User: How can a nanobody grip a site where acidic side chains and exposed loop backbone, both comfortable in water, lie among small hydrophobic patches? The target is an RlpA-like double-psi beta-barrel domain-containing protein from Lentinula.

Target: MFMFRTSSFNLVLLATLFCVLEHVASSPNSTSTFEDSAAPAVTTACTGVSPDPPDFLEGEQIGWNAGFYAPGLGACGIVNTDTDFIVAMTHIVFDAYPGYDGVDCNPICNRPIVVTSRIVQGKSVEVTVTDDCVACGNNEIQLSPAAFEQLADESEGLIDVSWSWAN

Starting nanobody: QVQLQESGGGLVQAGGSLRLSCAASGTTFNFAAAGWYRQAPGKEREFVATINDRGNTYYADSVKGRFTISRDNAKNTVYLQMNSLKPEDTAVYYCAVARNKGGSFDYWGQGTQVTVSS

Here is the predicted structure of the unmutated complex.
């Protein structure tokens, strides 16, 4: 057994030294600078889209919310701007997407979806999934500003939407 | 520049509890989301929990009901309360924050070891 506590250590000093050694394995916690230890797995831009239509989340996804954000370098390795038509998908869907291994390009990358407003009849926009949204909840997406403005004024902030794969 | 410091890791017996802390610092700081991830030896990093600036939380199924993420905005600190710990919870635990309400986590801590003995 690895635990010092199971031995005849009535000497607090020796047990303290062993516990300190266990805490020493964690002692680099006091670094004053950040290291990029868990950067996105993809280092180059993902190109193309998987040829097979997704059978994951088929049909219209009702009861979702959409906001907007300022894009940059996304989880698909693509640099996007406010004027691109793109979406950051909630990490709950992105990280669980079938065939994603956490290392290679996520098969969700570059897939188009159609997002439909549930607050203004007849408003829809087609966007490409290029990013992961870690701040999103279960049923949430974040659109580029240009895409969001097709659905609502930015003063609305977060709107009720549905979406479906554009295939 | 945001700096993240984890603490509260260590060795604990199965069934025990630990509370991890992640203190965020910088000249100005407001995060849209914070989260905890873990990585066991020889495994890929795994999602544990997130909390956003609206107070919404999400948990991996493997920890739901046992772990609780929370935040203290006055201290710029995010917590992970871990109860009913199991040997399979043994991992290095990393905190992360995102400043942007969309996109990926911007900043990561160095990690703190959690070891659950049987």
């Amino acid at each position: 057994m690895f635990m010092f506590r199971t031995s005849s250590f009535n000497l607090v000093l020796l047990a303290t030294l062993f516990c300190v050694l266990e805490h020493v394995a964690s002692s680099p916690n006091s670094t004053s600078t950040f290291e990029d230890s868990a950067a996105p797995a993809v280092t180059t831009a993902c190109t193309g889209v998987s040829p097979d239509p997704p059978d994951f989340l088929e049909g219209e996804q009702i009861g979702w919310n959409a906001g907007f954000y300022a894009p940059g370098l996304g989880a698909c390795g693509i640099v996007n701007t406010d004027t691109d038509f793109i979406v950051a998908m909630t990490h709950i869907v992105f990280d669980a997407y079938p065939g994603y291994d956490g290392v290679d390009c996520n098969p969700i990358c570059n897939r188009p979806i159609v997002v439909t407003s549930r607050i203004v009849q007849g408003k829809s926009v087609e966007v490409t999934v290029t990013d992961d949204c870690v701040a999103c909840g279960n049923n949430e997406i974040q659109l580029s500003p240009a895409a969001f403005e097709q659905l609502a004024d930015e003063s609305e902030g977060l709107i009720d939407v549905s979406w479906s794969w554009a295939n | 520049q945001v700096q993240l410091q984890e603490s509260g890791g260590g060795l604990v017996q199965a069934g025990g509890s630990l509370r991890l802390s992640c203190a965020a610092s910088g000249t100005t700081f407001n995060f849209a989301a914070a989260g905890w991830y873990r990585q066991a030896p020889g495994k890929e990093r795994e999602f544990v929990a997130t909390i956003n600036d609206r107070g919404n939380t999400y948990y991996a199924d493997s920890v739901k009901g046992r772990f609780t993420i929370s935040r203290d905005n006055a201290k710029n600190t995010v917590y992970l309360q871990m109860n009913s710990l199991k040997p399979e919870d043994t991992a290095v635990y990393y905190c992360a924050v995102a400043r942007n309400k969309g996109g990926s986590f911007d900043y990561w801590g160095q990690g703190t070891q959690v070891t659950v003995s049987s």

Advisor: It has to cover greasy surface while replacing the hydrogen bonds that buried polar groups lose. Every structure and outcome here is computed, not measured. Numbering runs sequentially along each chain, without an antibody scheme.

User: In CDR3, Lys101 hydrogen-bonds to the backbone of target Phe68. What does K101R do?

Advisor: It is predicted to bind better and becomes the working design. The pose shifts, and Arg101 trades that bond for contact with target Gln142, perhaps helped by its broad guanidinium group.

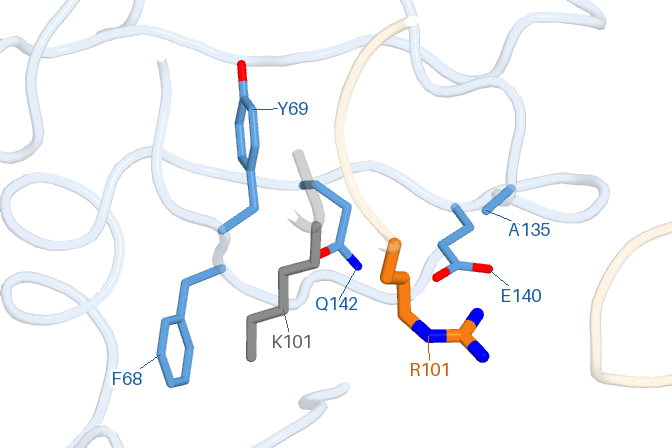
K101R near target Phe68 and Gln142, with the old side chain gray, the new one orange and target residues blue. Each close-up shows one of several predicted models, with close polar atoms joined by dashes; the text goes by what most predictions agree on, which may be fewer bonds.

User: And A32K+D106N? Ala32 in CDR1 grazes target Ala135, while Asp106 in CDR3 has no lasting partner.

Advisor: The pair outperforms in silico, and both mutations carry forward. Neither residue gains contacts, but the binder shifts and its Tyr58 meets target Asn138. Added positive charge may suit this acidic target, though neither mutation can be credited alone.

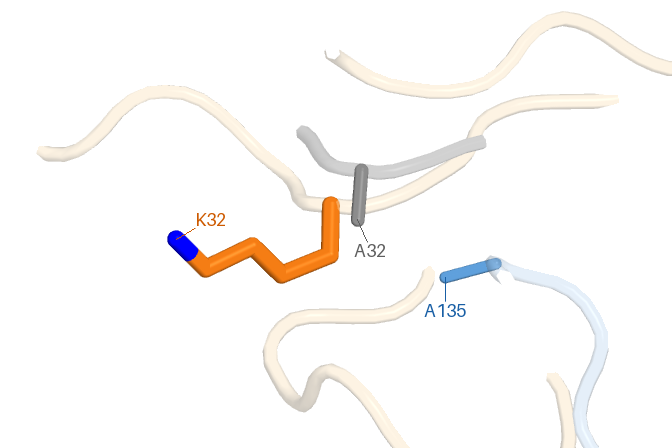
A32K beside target Ala135.

User: Phe105 in CDR3 rests against target Val134. How does F105H fare?

Advisor: It underperforms badly in silico, with no reliable placement. The smaller, more polar histidine probably covers valine poorly.

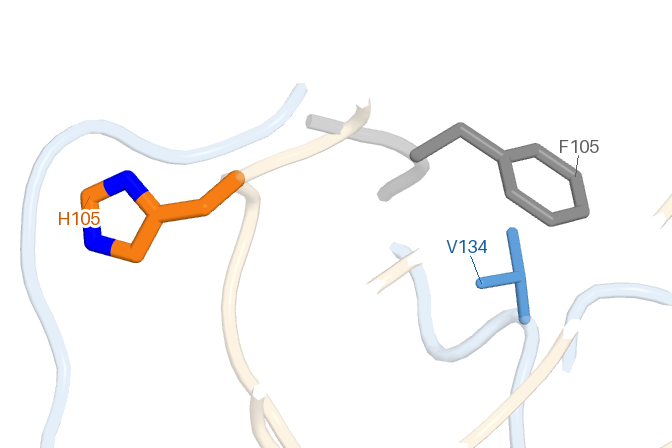
F105H laid onto the earlier pose, with target Val134.

User: What about N56R, where the CDR2 asparagine only brushes target Gly137?

Advisor: Predicted binding is far worse, and the complex is uncertain. So light an original contact does not explain the loss.

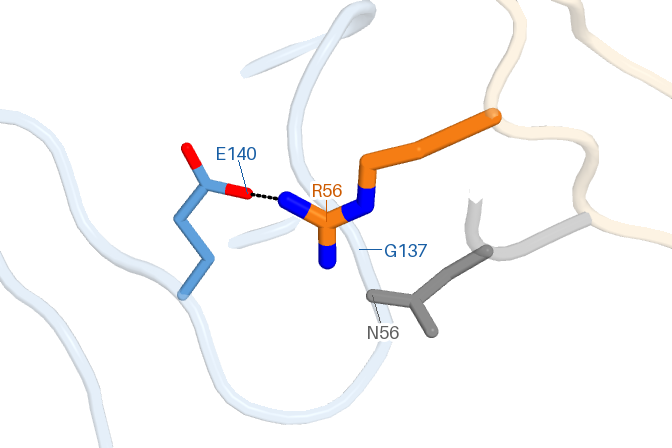
N56R near target Gly137 and Glu140.

User: Tyr58 in CDR2 contacts target His91, Ile92, Gly137 and Asn138, bonding to the last one's backbone. What of Y58E?

Advisor: This candidate is predicted to bind worse. Glu58 keeps only His91, and a carboxylate may be unwelcome on this largely uncharged patch.

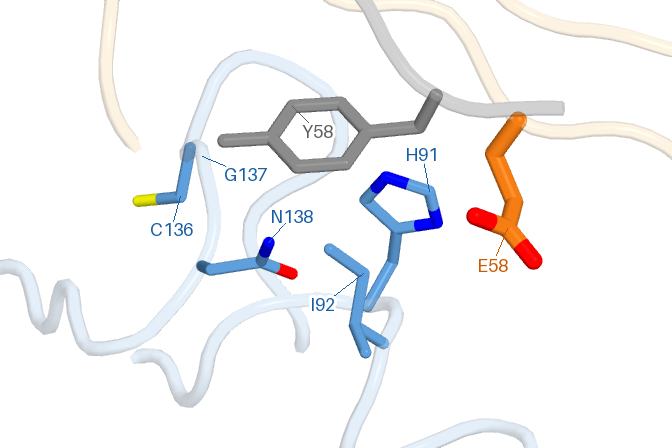
Y58E with target His91, Ile92 and Asn138.

User: In CDR3, Asn100 skims target Ala135 and Arg101 meets target Gln142. What happens with N100L+R101N?

Advisor: It heavily underperforms in silico, and no dependable pose emerges. Lost charge or an altered loop shape could be responsible, but the two mutations cannot be separated.

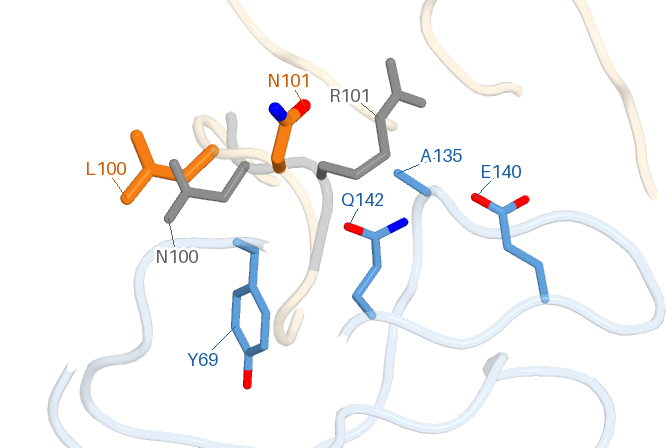
N100L+R101N near target Tyr69, Ala135 and Gln142.

User: Gly103 in CDR3 pairs its backbone with those of target Asp132 and Val134. How about G103K?

Advisor: It is predicted to bind much worse and cannot be placed with confidence. Such close backbone pairing probably leaves little room for a side chain.

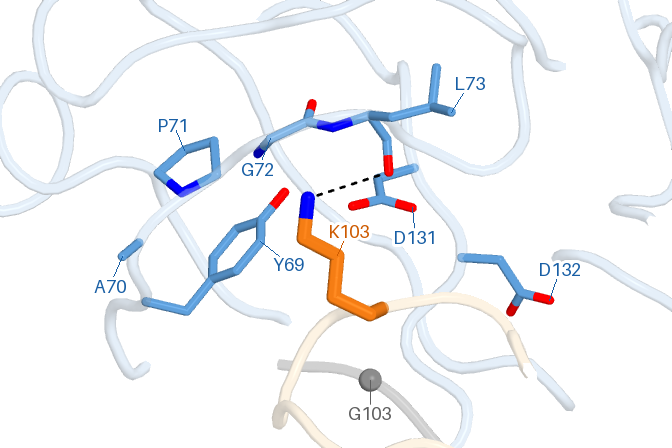
G103K among target Tyr69, Asp131 and Asp132.

User: Asn52 in CDR2 touches target Ala135 and hydrogen-bonds to its backbone. What does N52Q give?

Advisor: Far worse predicted binding. Gln52 keeps those contacts and adds a bond to the backbone of target Cys136, but binder Tyr58 loses its bond to target Asn138. The longer amide may push the binder out of register.

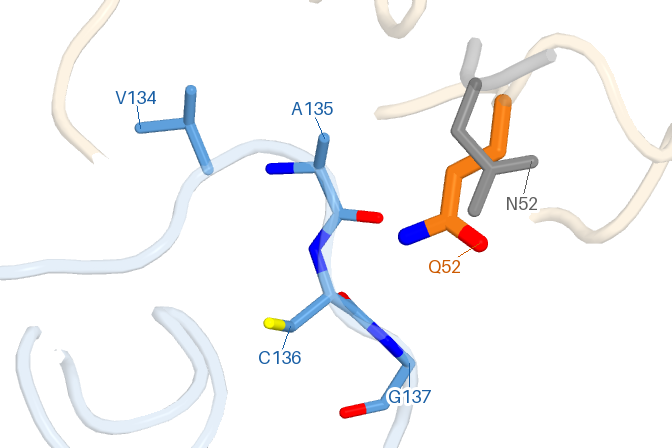
N52Q beside target Ala135 and Cys136.

User: And N52I, at that same Ala135 contact?

Advisor: It also underperforms severely in silico, leaving the pose unresolved. Isoleucine's side chain cannot hydrogen-bond, so the two candidates suggest that both polarity and length matter here.

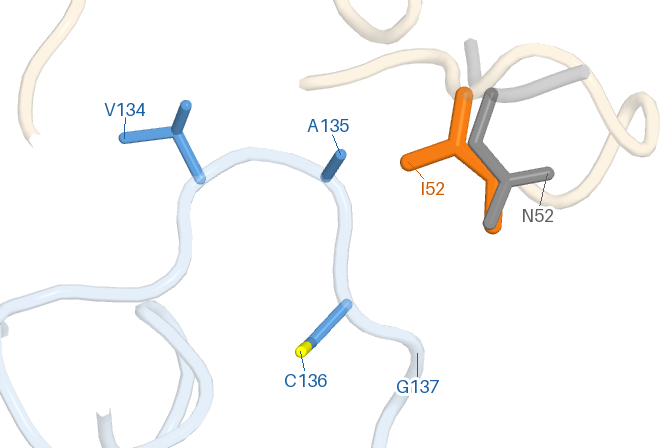
N52I beside target Val134 and Ala135.

User: Gly102 in CDR3 lightly touches target Tyr69, Asp132, Cys133 and Gln142. What about G102V?

Advisor: It is predicted to bind far better and becomes the working design. Val102 nestles against Tyr69, Cys133 and Gln142, apparently filling a hollow that glycine leaves open.

The binder also resettles, so framework Tyr37 hydrogen-bonds to target Asp95 and framework Glu44 reaches target Asp101. In exchange, its Arg54 loses a salt bridge to target Glu140, and its Tyr58 gives up target His91 and the Asn138 bond. The new fit seems to outweigh those losses.

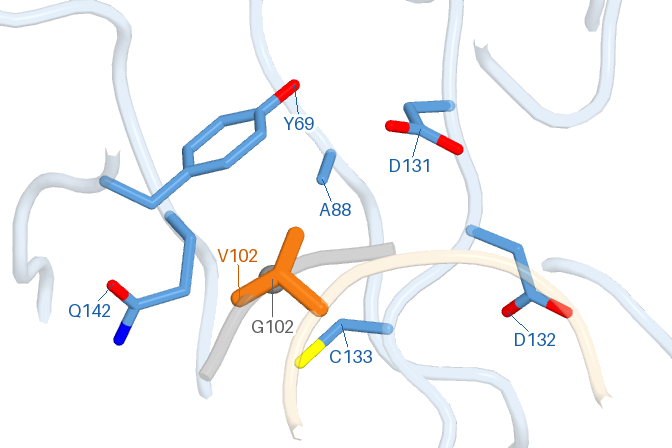
G102V among target Tyr69, Cys133 and Gln142.

User: With Val102 there and Lys32 grazing target Ala135, what does K32R+V102W do?

Advisor: It underperforms by a wide margin in silico. Arg32 remains peripheral, while Trp102 keeps Tyr69 and Gln142 but loses Cys133. Binder Gly103 swaps its backbone bond with target Val134 for one to Asp131. The indole is probably too bulky, although K32R may contribute.

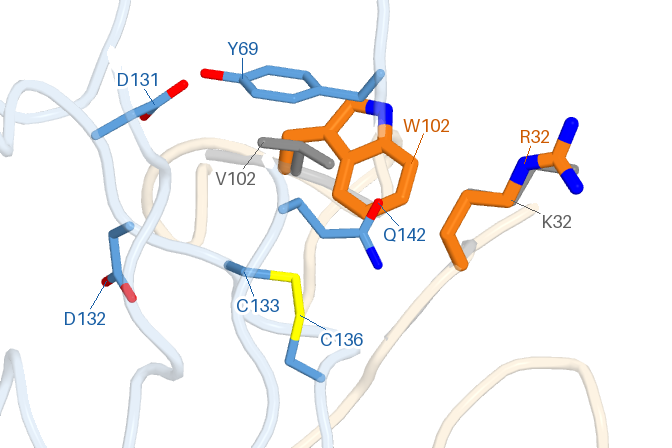
K32R+V102W near target Tyr69, Cys133 and Gln142, with the old binder laid onto the new pose.

User: Tyr58 now lies against target Cys136 and Gly137. What about Y58T?

Advisor: Predicted binding is essentially unchanged, so tyrosine stays. In a shifted pose, Thr58 hydrogen-bonds to target His91 and touches Ile92 and Gly137, which may compensate for the missing ring.

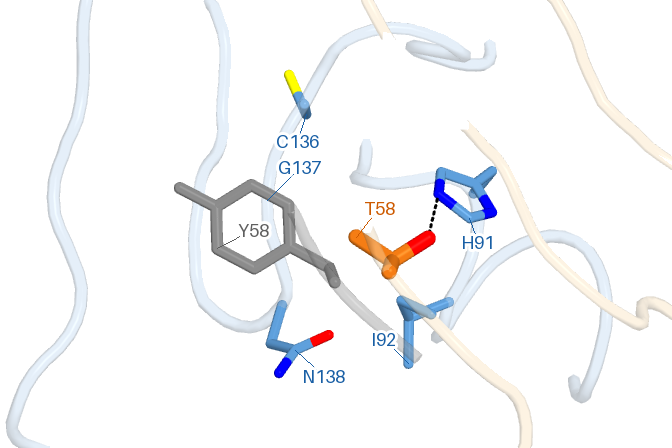
Y58T with target His91, Ile92 and Gly137.

User: And V102M, replacing the valine against target Tyr69, Cys133 and Gln142?

Advisor: This candidate is predicted to bind far worse. Met102 reaches the same residues, yet binder Gly103 again loses its Val134 bond, and framework Glu44 and Phe47 lose target Asp101 and Asp95, respectively. A longer side chain seems to lever the loop out of place.

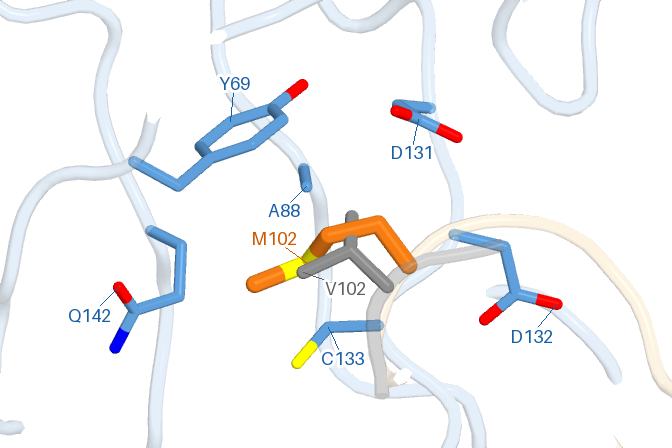
V102M near target Tyr69, Cys133 and Gln142, with the old binder laid onto the new pose.

User: Thr50 in CDR2 touches and hydrogen-bonds to target His91. How does T50R compare?

Advisor: In silico, it underperforms sharply. Arg50 keeps both interactions, and binder Arg101 gains a salt bridge to target Glu140. However, framework Tyr37 and Phe47 lose their packing with target Asp95 and His91, respectively, suggesting that arginine crowds this face.

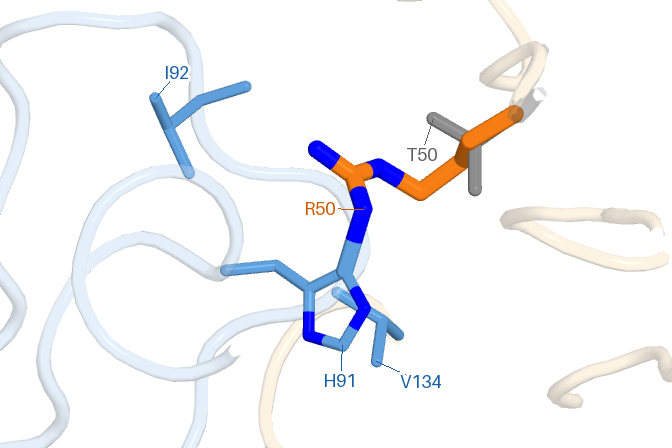
T50R beside target His91 and Ile92, with the old binder laid onto the new pose.

User: What about T50N+Y58S, changing the partners of target His91 and of Cys136 and Gly137?

Advisor: Together they are predicted to bind worse. Asn50 touches His91 and bonds to the backbone of target Val134, while Ser58 bonds to His91 and touches Ile92. The new bonds may not repay the lost packing, but neither mutation is isolated.

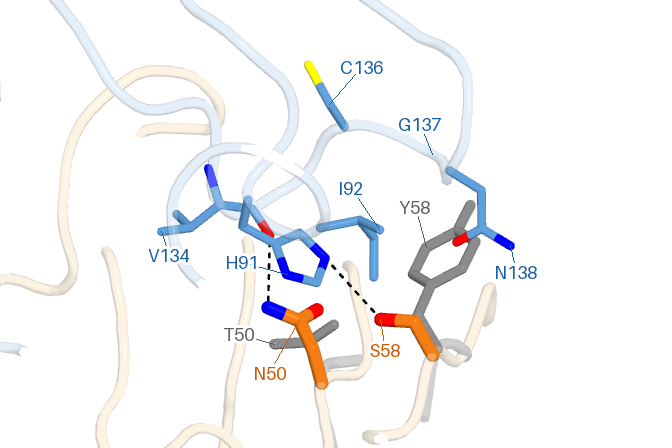
T50N+Y58S with target His91, Ile92 and Val134.

User: In CDR3, Gly103 pairs with target Asp132 and Val134, and Tyr107 brushes target Ala38. What does G103S+Y107H do?

Advisor: It greatly underperforms in silico. Ser103 retains only the Asp132 pairing, and His107 skims target Ser37. As with G103K, this suggests a need for glycine, though Y107H may share the blame.

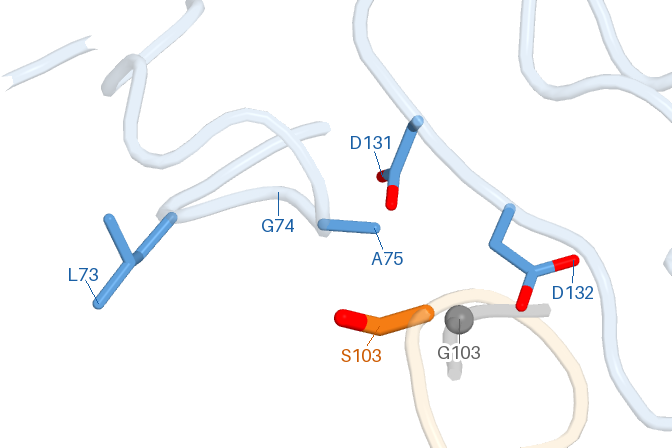
G103S near target Asp131 and Asp132.

User: Ala98 in CDR3 just reaches target Val134. And A98P?

Advisor: Binding is predicted to be much worse. Pro98 makes fuller contact with Val134, but binder Arg101 loses its backbone bond to that residue. Proline's rigidity may distort the loop.

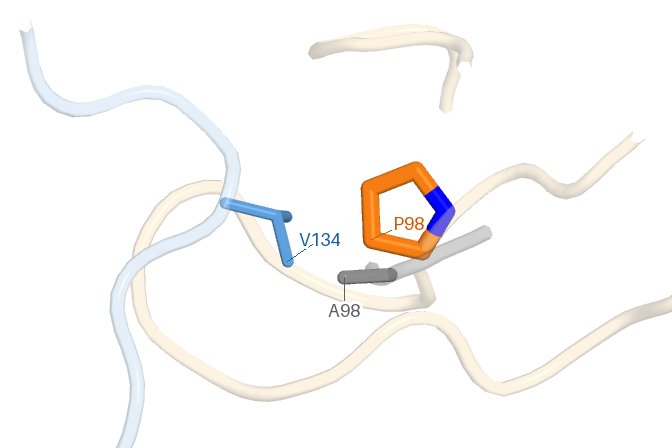
A98P beside target Val134.

User: Which design comes out best overall?

Advisor: The one carrying A32K+K101R+G102V+D106N. It is predicted to bind far better than the start, with a confidently modelled interface.

Final nanobody: QVQLQESGGGLVQAGGSLRLSCAASGTTFNFKAAGWYRQAPGKEREFVATINDRGNTYYADSVKGRFTISRDNAKNTVYLQMNSLKPEDTAVYYCAVARNRVGSFNYWGQGTQVTVSS

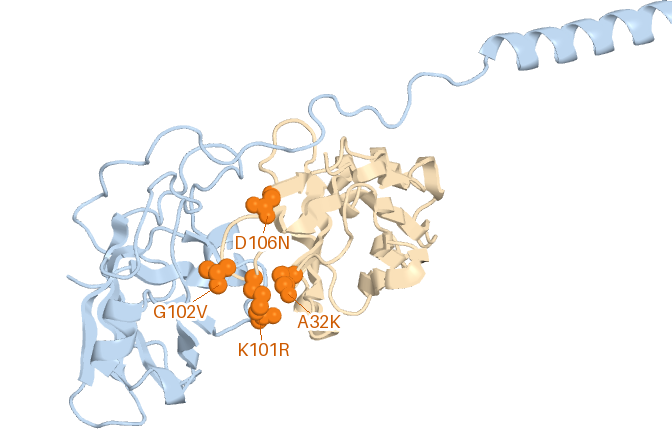
The final complex, with the target pale blue, the binder pale orange and side chains that differ from the start as orange spheres.

User: So what does this target want from a binder?

Advisor: The predictions favor a CDR3 whose backbone, at Arg101 and Gly103, pairs with target Asp132, Val134 and Ala135. Between those two binder residues, a compact hydrophobic Val102 fits against target Tyr69, Cys133 and Gln142, while nonpolar Phe105 covers Val134.

In CDR2 they favor short polar side chains, with Thr50 bonding to target His91 and Asn52 to the Ala135 backbone. Position 58 accepts tyrosine or threonine, but glutamate is disfavored. Aromatic framework residues Tyr37 and Phe47 cover the target's helical patch around His91 and Asp95.

The predictions argue against longer side chains at 50, 52 and 102, replacing Gly103, proline at 98 and arginine at 56. An added contact seems to help little when it disturbs the backbone pairing.